The starting design is a 120-residue nanobody (VHH) modelled against a DUF497-containing protein from Alphaproteobacteria.

Target sequence: MFLTEFEWDESKRLSNIDKHGIDFEDAIEVFLSPLIVAARSMGDEERHIAVGTAAGHVIAVVYTMRSGRCRVISARKARTNERKAYHAQVLGRHSSGTNGLEQG

Starting nanobody: QVQLQESGGGLVQPGGSLRLSCAASGLTGSIIAMSWYRQAPGKERELVATTNVEKGTIQYADSVKGRFTISRDNAKNTVSLQMNSLKPEDTAVYYCNLFYRNGRWEIQYWGQGTQVTVSS

Residues are numbered sequentially along each chain, without an antibody numbering scheme. Every structure and every effect on binding here is a computational prediction, not a measurement.

The nanobody's CDR3 lies along a target strand, with R104, E106 and Q108 hydrogen bonding, backbone to backbone, to target A39, V37 and L35 respectively. Between them, W105 rests against target I36, A38, A85 and Q89, and I107 touches I36. Binder N102 and Y109 hydrogen bond to target Q89, while binder A33 and F99 meet target F2. Framework residues Y37, R45 and W110 cover a patch around target L3 and L32.

Each mutant is compared with its parent, the best design so far.

## Y109P

How does Y109P compare with the parent in predicted affinity? It falls far short. Binder Y109 hydrogen bonds to the backbone of target Q89, and the mutant cannot be placed reliably on the target. Proline removes the tyrosine side chain and constrains the backbone beside the paired strand, either of which could explain the loss.

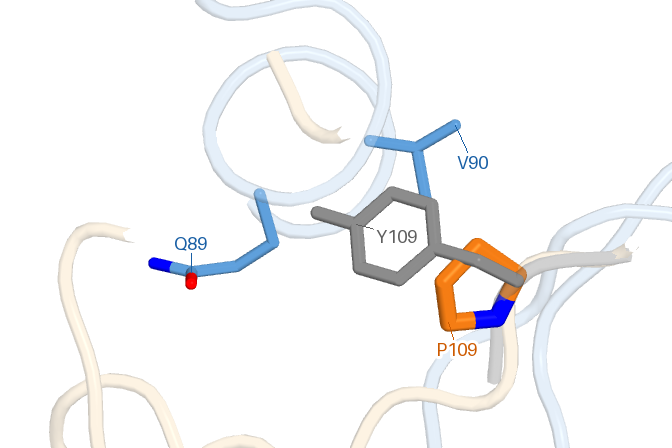
Y109P overlaid on the parent's pose near target Q89 and V90, with the old side chain gray, the new one orange and target residues blue. Dashes in these pictures mark polar contacts in a single prediction; only those that persist from model to model count as bonds in the text.

## F99L and W105H

Would F99L with W105H be worth keeping? No, predicted binding declines sharply. In the parent, F99 touches target F2, and W105 spans target I36, A38, A85 and Q89. The mutant has no dependable docked position. Both replacements are smaller and probably cover less nonpolar surface, but their effects cannot be separated here.

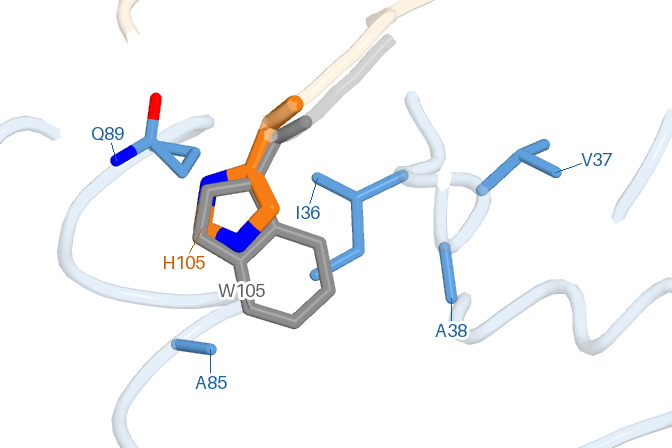
W105H overlaid on the parent's pose, with target I36, V37, A38, A85 and Q89.

## R104Y

Is R104Y a gain, a loss or a wash? A predicted loss. Binder R104 pairs with target A39 through its backbone, which tyrosine could in principle also do. Yet the mutant's placement is uncertain, and the contacts do not explain why.

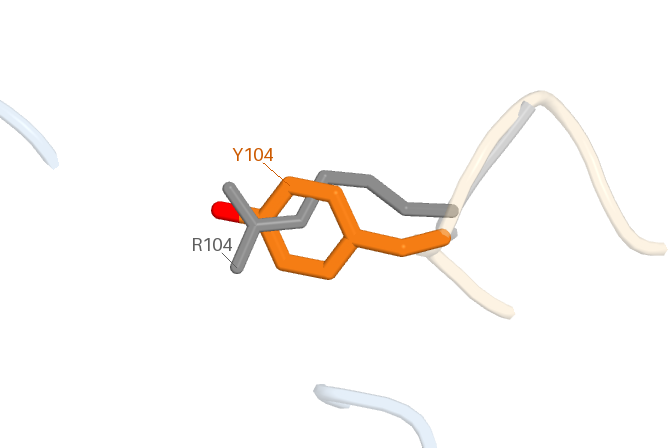
R104Y, with no target residue near enough to be drawn.

## E106Y

Is the E106Y mutant a stronger binder than the parent? No, it is predicted to be much weaker. Binder E106 pairs with the backbone of target V37, whereas the mutant yields no trustworthy complex. A bulky ring may be hard to accommodate at this point along the strand.

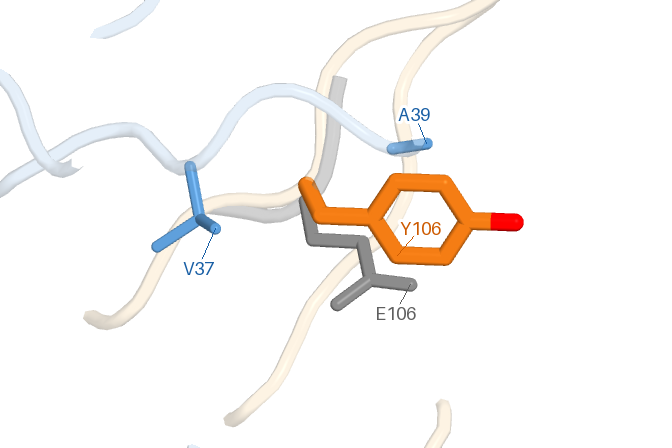
E106Y overlaid on the parent's pose, beside target V37 and A39.

## Q108M

Does Q108M leave predicted binding unchanged? Yes, roughly, so the parent stays. Methionine gives up glutamine's hydrogen bonds to the backbone of target F31 and S33, keeps the pairing and packing with L35, and reaches target F2. Binder R104 also loses its bond to target A39. New nonpolar contact may offset the polar losses.

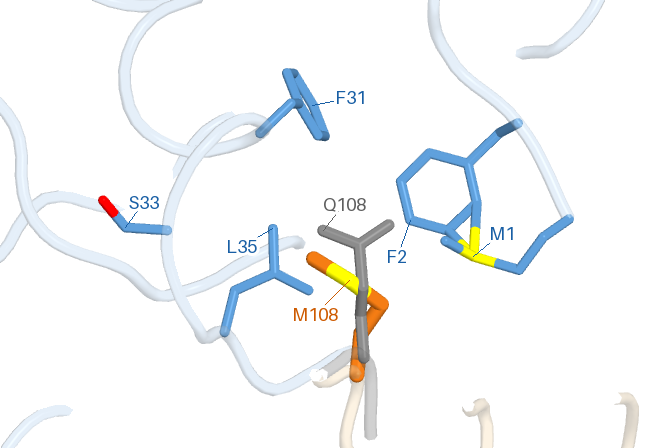
Q108M among target M1, F2, F31, S33 and L35.

## I107V

Where does I107V stand against the parent? It is a close match in predicted affinity and is not adopted here. Valine is one carbon smaller but still rests on target I36, suggesting that either branched side chain can serve this contact.

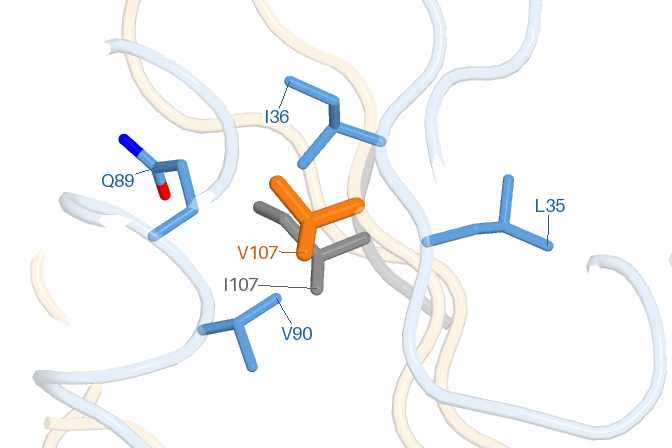
I107V with target L35, I36, Q89 and V90.

## W105I

Is W105I worth adopting? No, modelled binding drops steeply. The parent's tryptophan bridges target strand residues I36 and A38 and helix residues A85 and Q89. With isoleucine, no reliable binding position emerges. Hydrophobicity alone seems insufficient without the reach of the broad, flat ring.

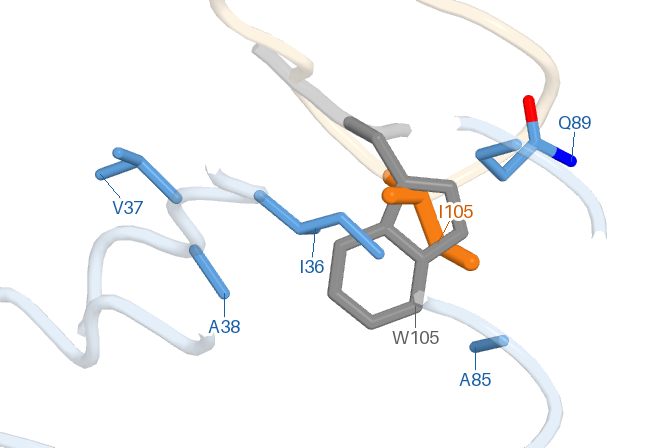
W105I with target I36, V37, A38, A85 and Q89.

## R104E and Q108L

Gain, loss or wash for R104E with Q108L? A computed loss. In the parent, R104 pairs with target A39, and Q108 bonds to target F31, S33 and L35. The mutant's pose is too uncertain for new contacts to be read. One mutation reverses a charge and the other removes an amide, and this pair alone cannot show which matters.

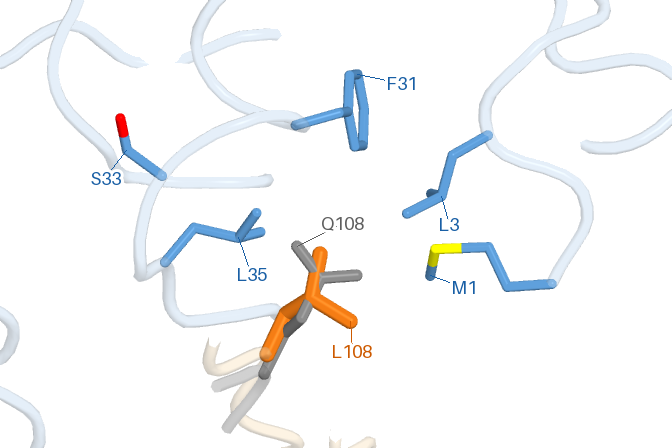
Q108L with target M1, L3, F31, S33 and L35.

## E106D

Does E106D make a stronger binder than the parent? Yes, it is predicted to be stronger, and it becomes the new parent. Aspartate keeps the backbone bond to target V37 and adds contact with A39, while binder Y109 now touches target V90. The charge is the same, so the benefit plausibly comes from the fit of a shorter side chain.

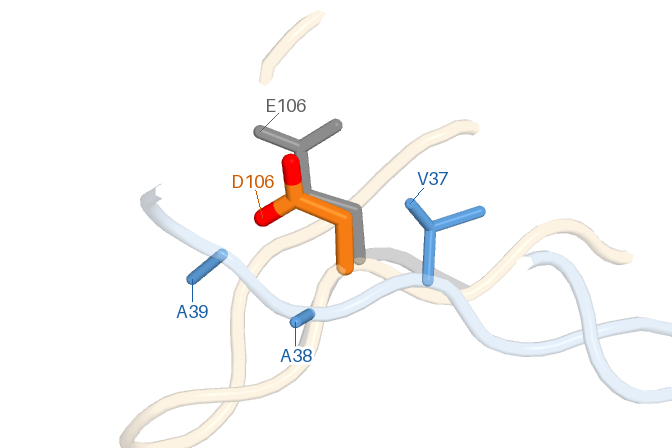
E106D beside target V37, A38 and A39.

## F99W

Does F99W leave binding unchanged? No, predicted binding goes up, and F99W is carried forward with E106D. In this parent, F99 touches target M1. Tryptophan instead lies against target F2 and V37, although binder Y109 loses its contact with target V90. The larger ring may help by reaching the strand that CDR3 already pairs with.

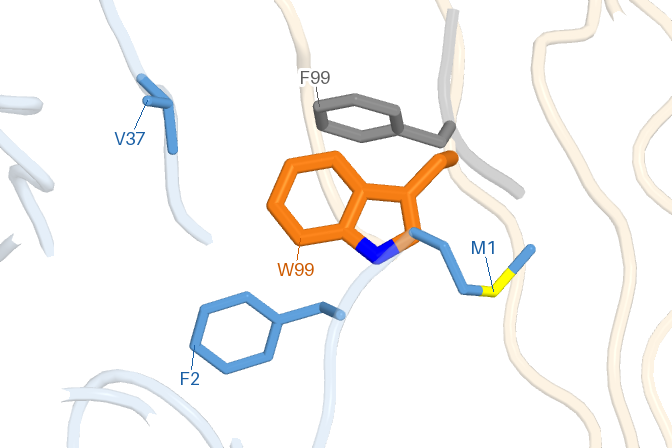
F99W with target M1, F2 and V37.

## Q108T

How does Q108T measure up to the parent? Its predicted affinity is far lower. Threonine retains the pairing and packing with target L35 but loses the hydrogen bonds to the backbone of F31 and S33. Unlike methionine, it gains no contact in return, perhaps because it is short and branches close to the backbone.

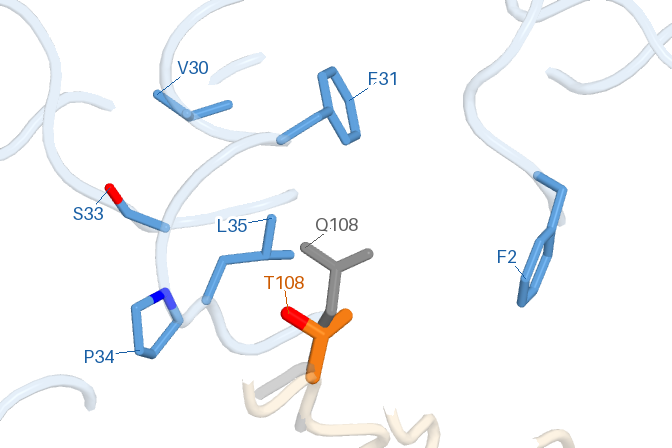
Q108T among target F2, V30, F31, S33, P34 and L35.

## W105Q

Would W105Q be worth carrying forward? No, computed binding declines heavily. Tryptophan here contacts target I36, V37, A38, A85 and Q89, and glutamine keeps only I36. Binder W99 picks up target L35, but that apparently cannot replace the bridge from strand to helix.

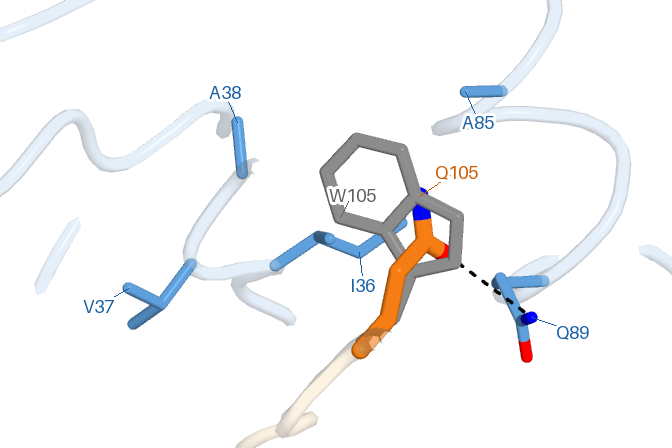
W105Q with target I36, V37, A38, A85 and Q89.

## Q108L

Is Q108L alone a gain, a loss or a wash? A predicted wash, so glutamine stays. Leucine loses the hydrogen bonds to target F31 and S33, but nestles against F31 and keeps its hold on L35, which binder W99 now also touches. As with methionine, packing seems to compensate. This points toward R104E as the trouble in the earlier pair, though the parent has since changed.

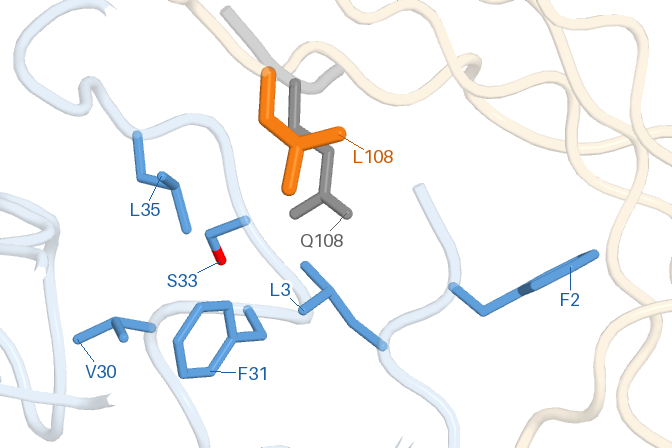
Q108L among target F2, L3, V30, F31, S33 and L35.

## I107D and Q108H

Is the mutant with I107D and Q108H stronger than the parent? No, it is modelled as far weaker. The parent's I107 covers target I36, and Q108 bonds to target F31, S33 and L35, while the mutant finds no convincing placement. A charge against nonpolar I36 is probably costly, but histidine may contribute too.

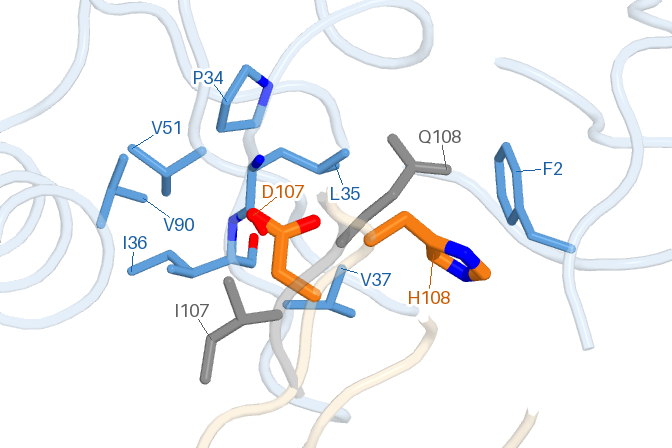
I107D and Q108H overlaid on the parent's pose, near target residues including P34, L35, I36 and V37.

## I107V and Y109L

Do I107V and Y109L together leave binding unchanged? No, predicted binding rises, and both join the parent. Binder V107 keeps target I36 and also touches Q89. Binder L109 trades tyrosine's hydrogen bond to the Q89 backbone for nonpolar contact with target P34. I107V was neutral in an earlier parent, which hints that leucine matters, but Y109L is not tested alone.

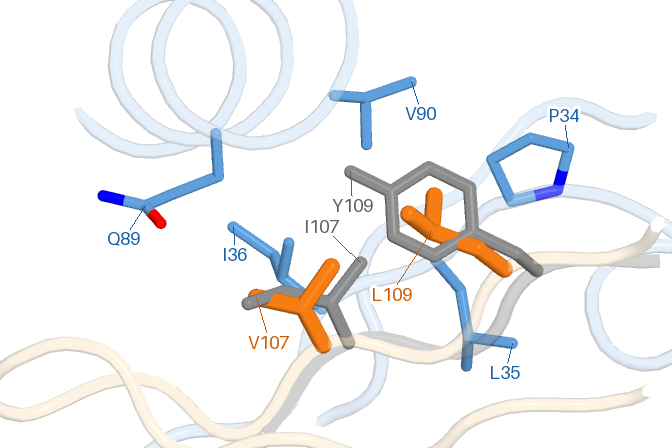
I107V and Y109L with target P34, L35, I36, Q89 and V90.

## D106L

How does D106L compare with the parent in affinity? It is predicted to fall short. Leucine preserves the backbone bond to target V37 and the contact with A39, and adds packing against V37 and M42. Those contacts do not explain the decline. Alongside the glutamate and tyrosine results, it suggests that a small, acidic side chain suits this position.

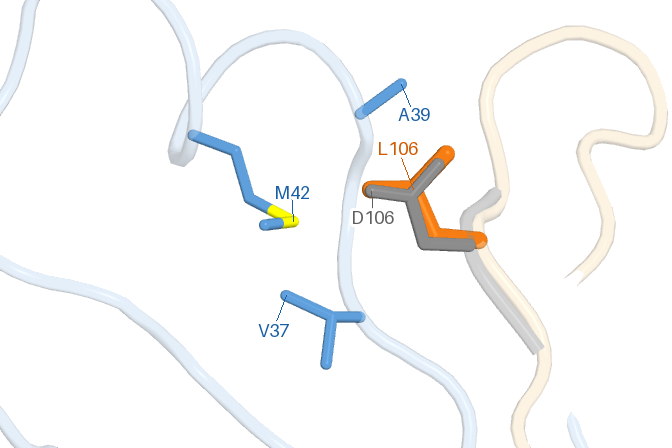
D106L beside target V37, A39 and M42.

## N102S and V107Y

Would N102S with V107Y be worth keeping? No, expected binding falls sharply. Serine loses asparagine's hydrogen bond and packing with target Q89. Tyrosine still touches target I36 and Q89 and forms its own bond to Q89, but binder W105 loses contact with that residue. The arrangement around Q89 may be disturbed, though neither mutation can be blamed individually.

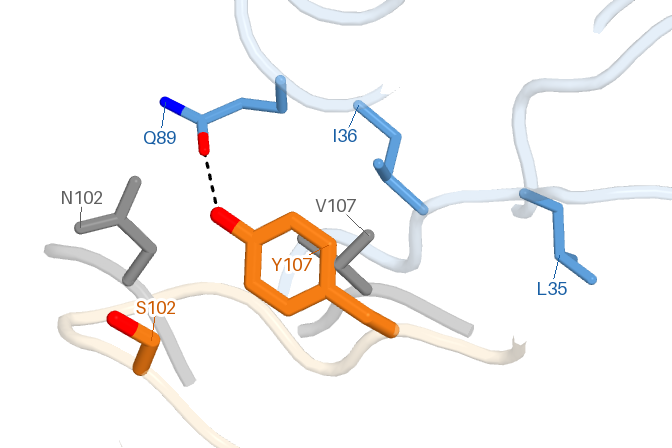
N102S and V107Y with target L35, I36 and Q89.

## G56N

Gain, loss or wash for G56N? A wash in the prediction, and it is not kept. This CDR2 position makes no consistent contact with the target as either glycine or asparagine, which probably explains the indifference.

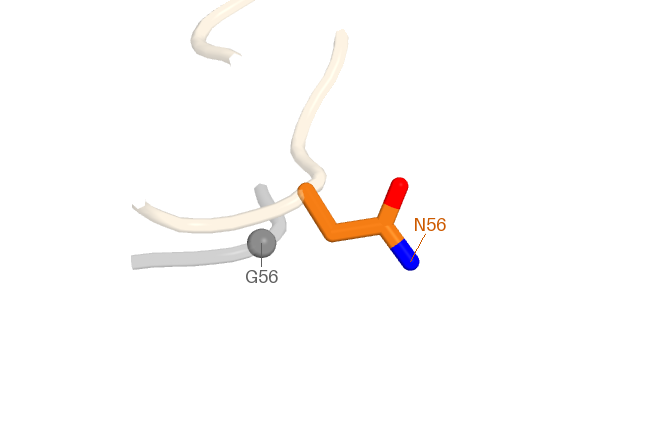
G56N, with no target residue close enough to appear.

## R104P and W105N

Do R104P and W105N give a stronger binder than the parent? No, a weaker one is predicted. Proline maintains the backbone bond to target A39. Asparagine only grazes target V37, A38 and Q89 and loses I36 and A85. The missing ring is a likely cause, given the other replacements of W105, but proline's share is unknown.

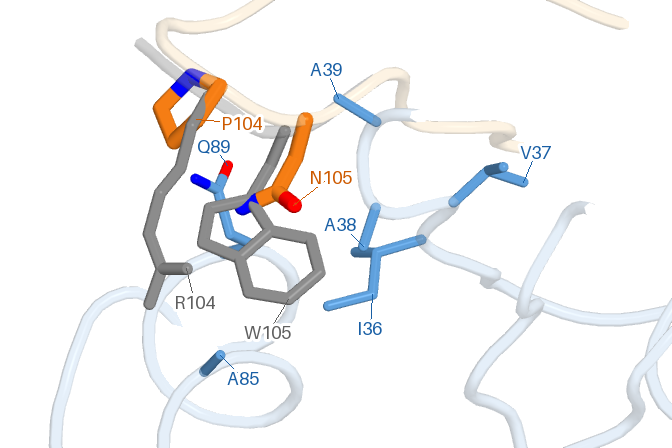
R104P and W105N with target I36, V37, A38, A39, A85 and Q89.

## The resulting design

The best design overall carries F99W, E106D, I107V and Y109L, all in CDR3. Its predicted binding is far better than that of the starting design, and its interface is modelled with confidence.

Final nanobody: QVQLQESGGGLVQPGGSLRLSCAASGLTGSIIAMSWYRQAPGKERELVATTNVEKGTIQYADSVKGRFTISRDNAKNTVSLQMNSLKPEDTAVYYCNLWYRNGRWDVQLWGQGTQVTVSS

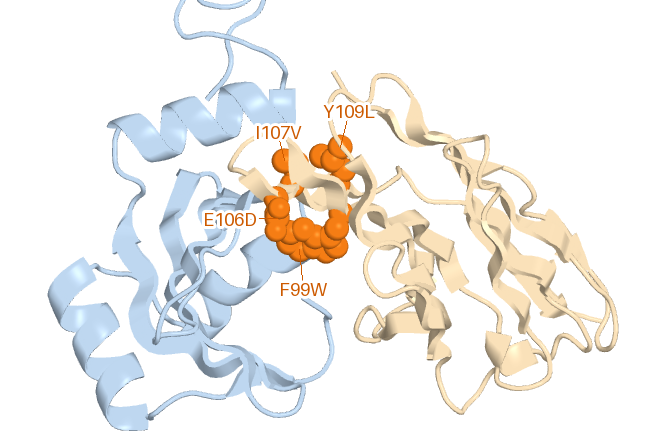
The whole final complex, with the target pale blue, the binder pale orange and side chains that differ from the start as orange spheres.

## What the target wants

The predictions favor a CDR3 that pairs with the target's strand, joining the backbones of binder positions 104, 106 and 108 to target A39, V37 and L35. Binder W105 is the clearest side-chain requirement, bridging that strand and the helix at target A85 and Q89. Framework Y37, R45 and W110 cover the patch around target L3 and L32, though their importance is untested.

Around this core, the predictions favor tryptophan at binder position 99 against target V37, a short aspartate at 106 beside A39, and valine or isoleucine at 107 on I36. Leucine at 109, against target P34, is favored in combination with V107. Position 108 accepts glutamine for its hydrogen bonds, or methionine or leucine for packing. Binder N102 and R104 are best retained, although N102 is changed only as part of a pair.

In the binder, the predictions argue against smaller residues at 105, tyrosine at 104, tyrosine or leucine at 106, threonine at 108 and proline at 109. On the less certain evidence of paired mutations, they also discourage glutamate at 104 and aspartate or tyrosine at 107.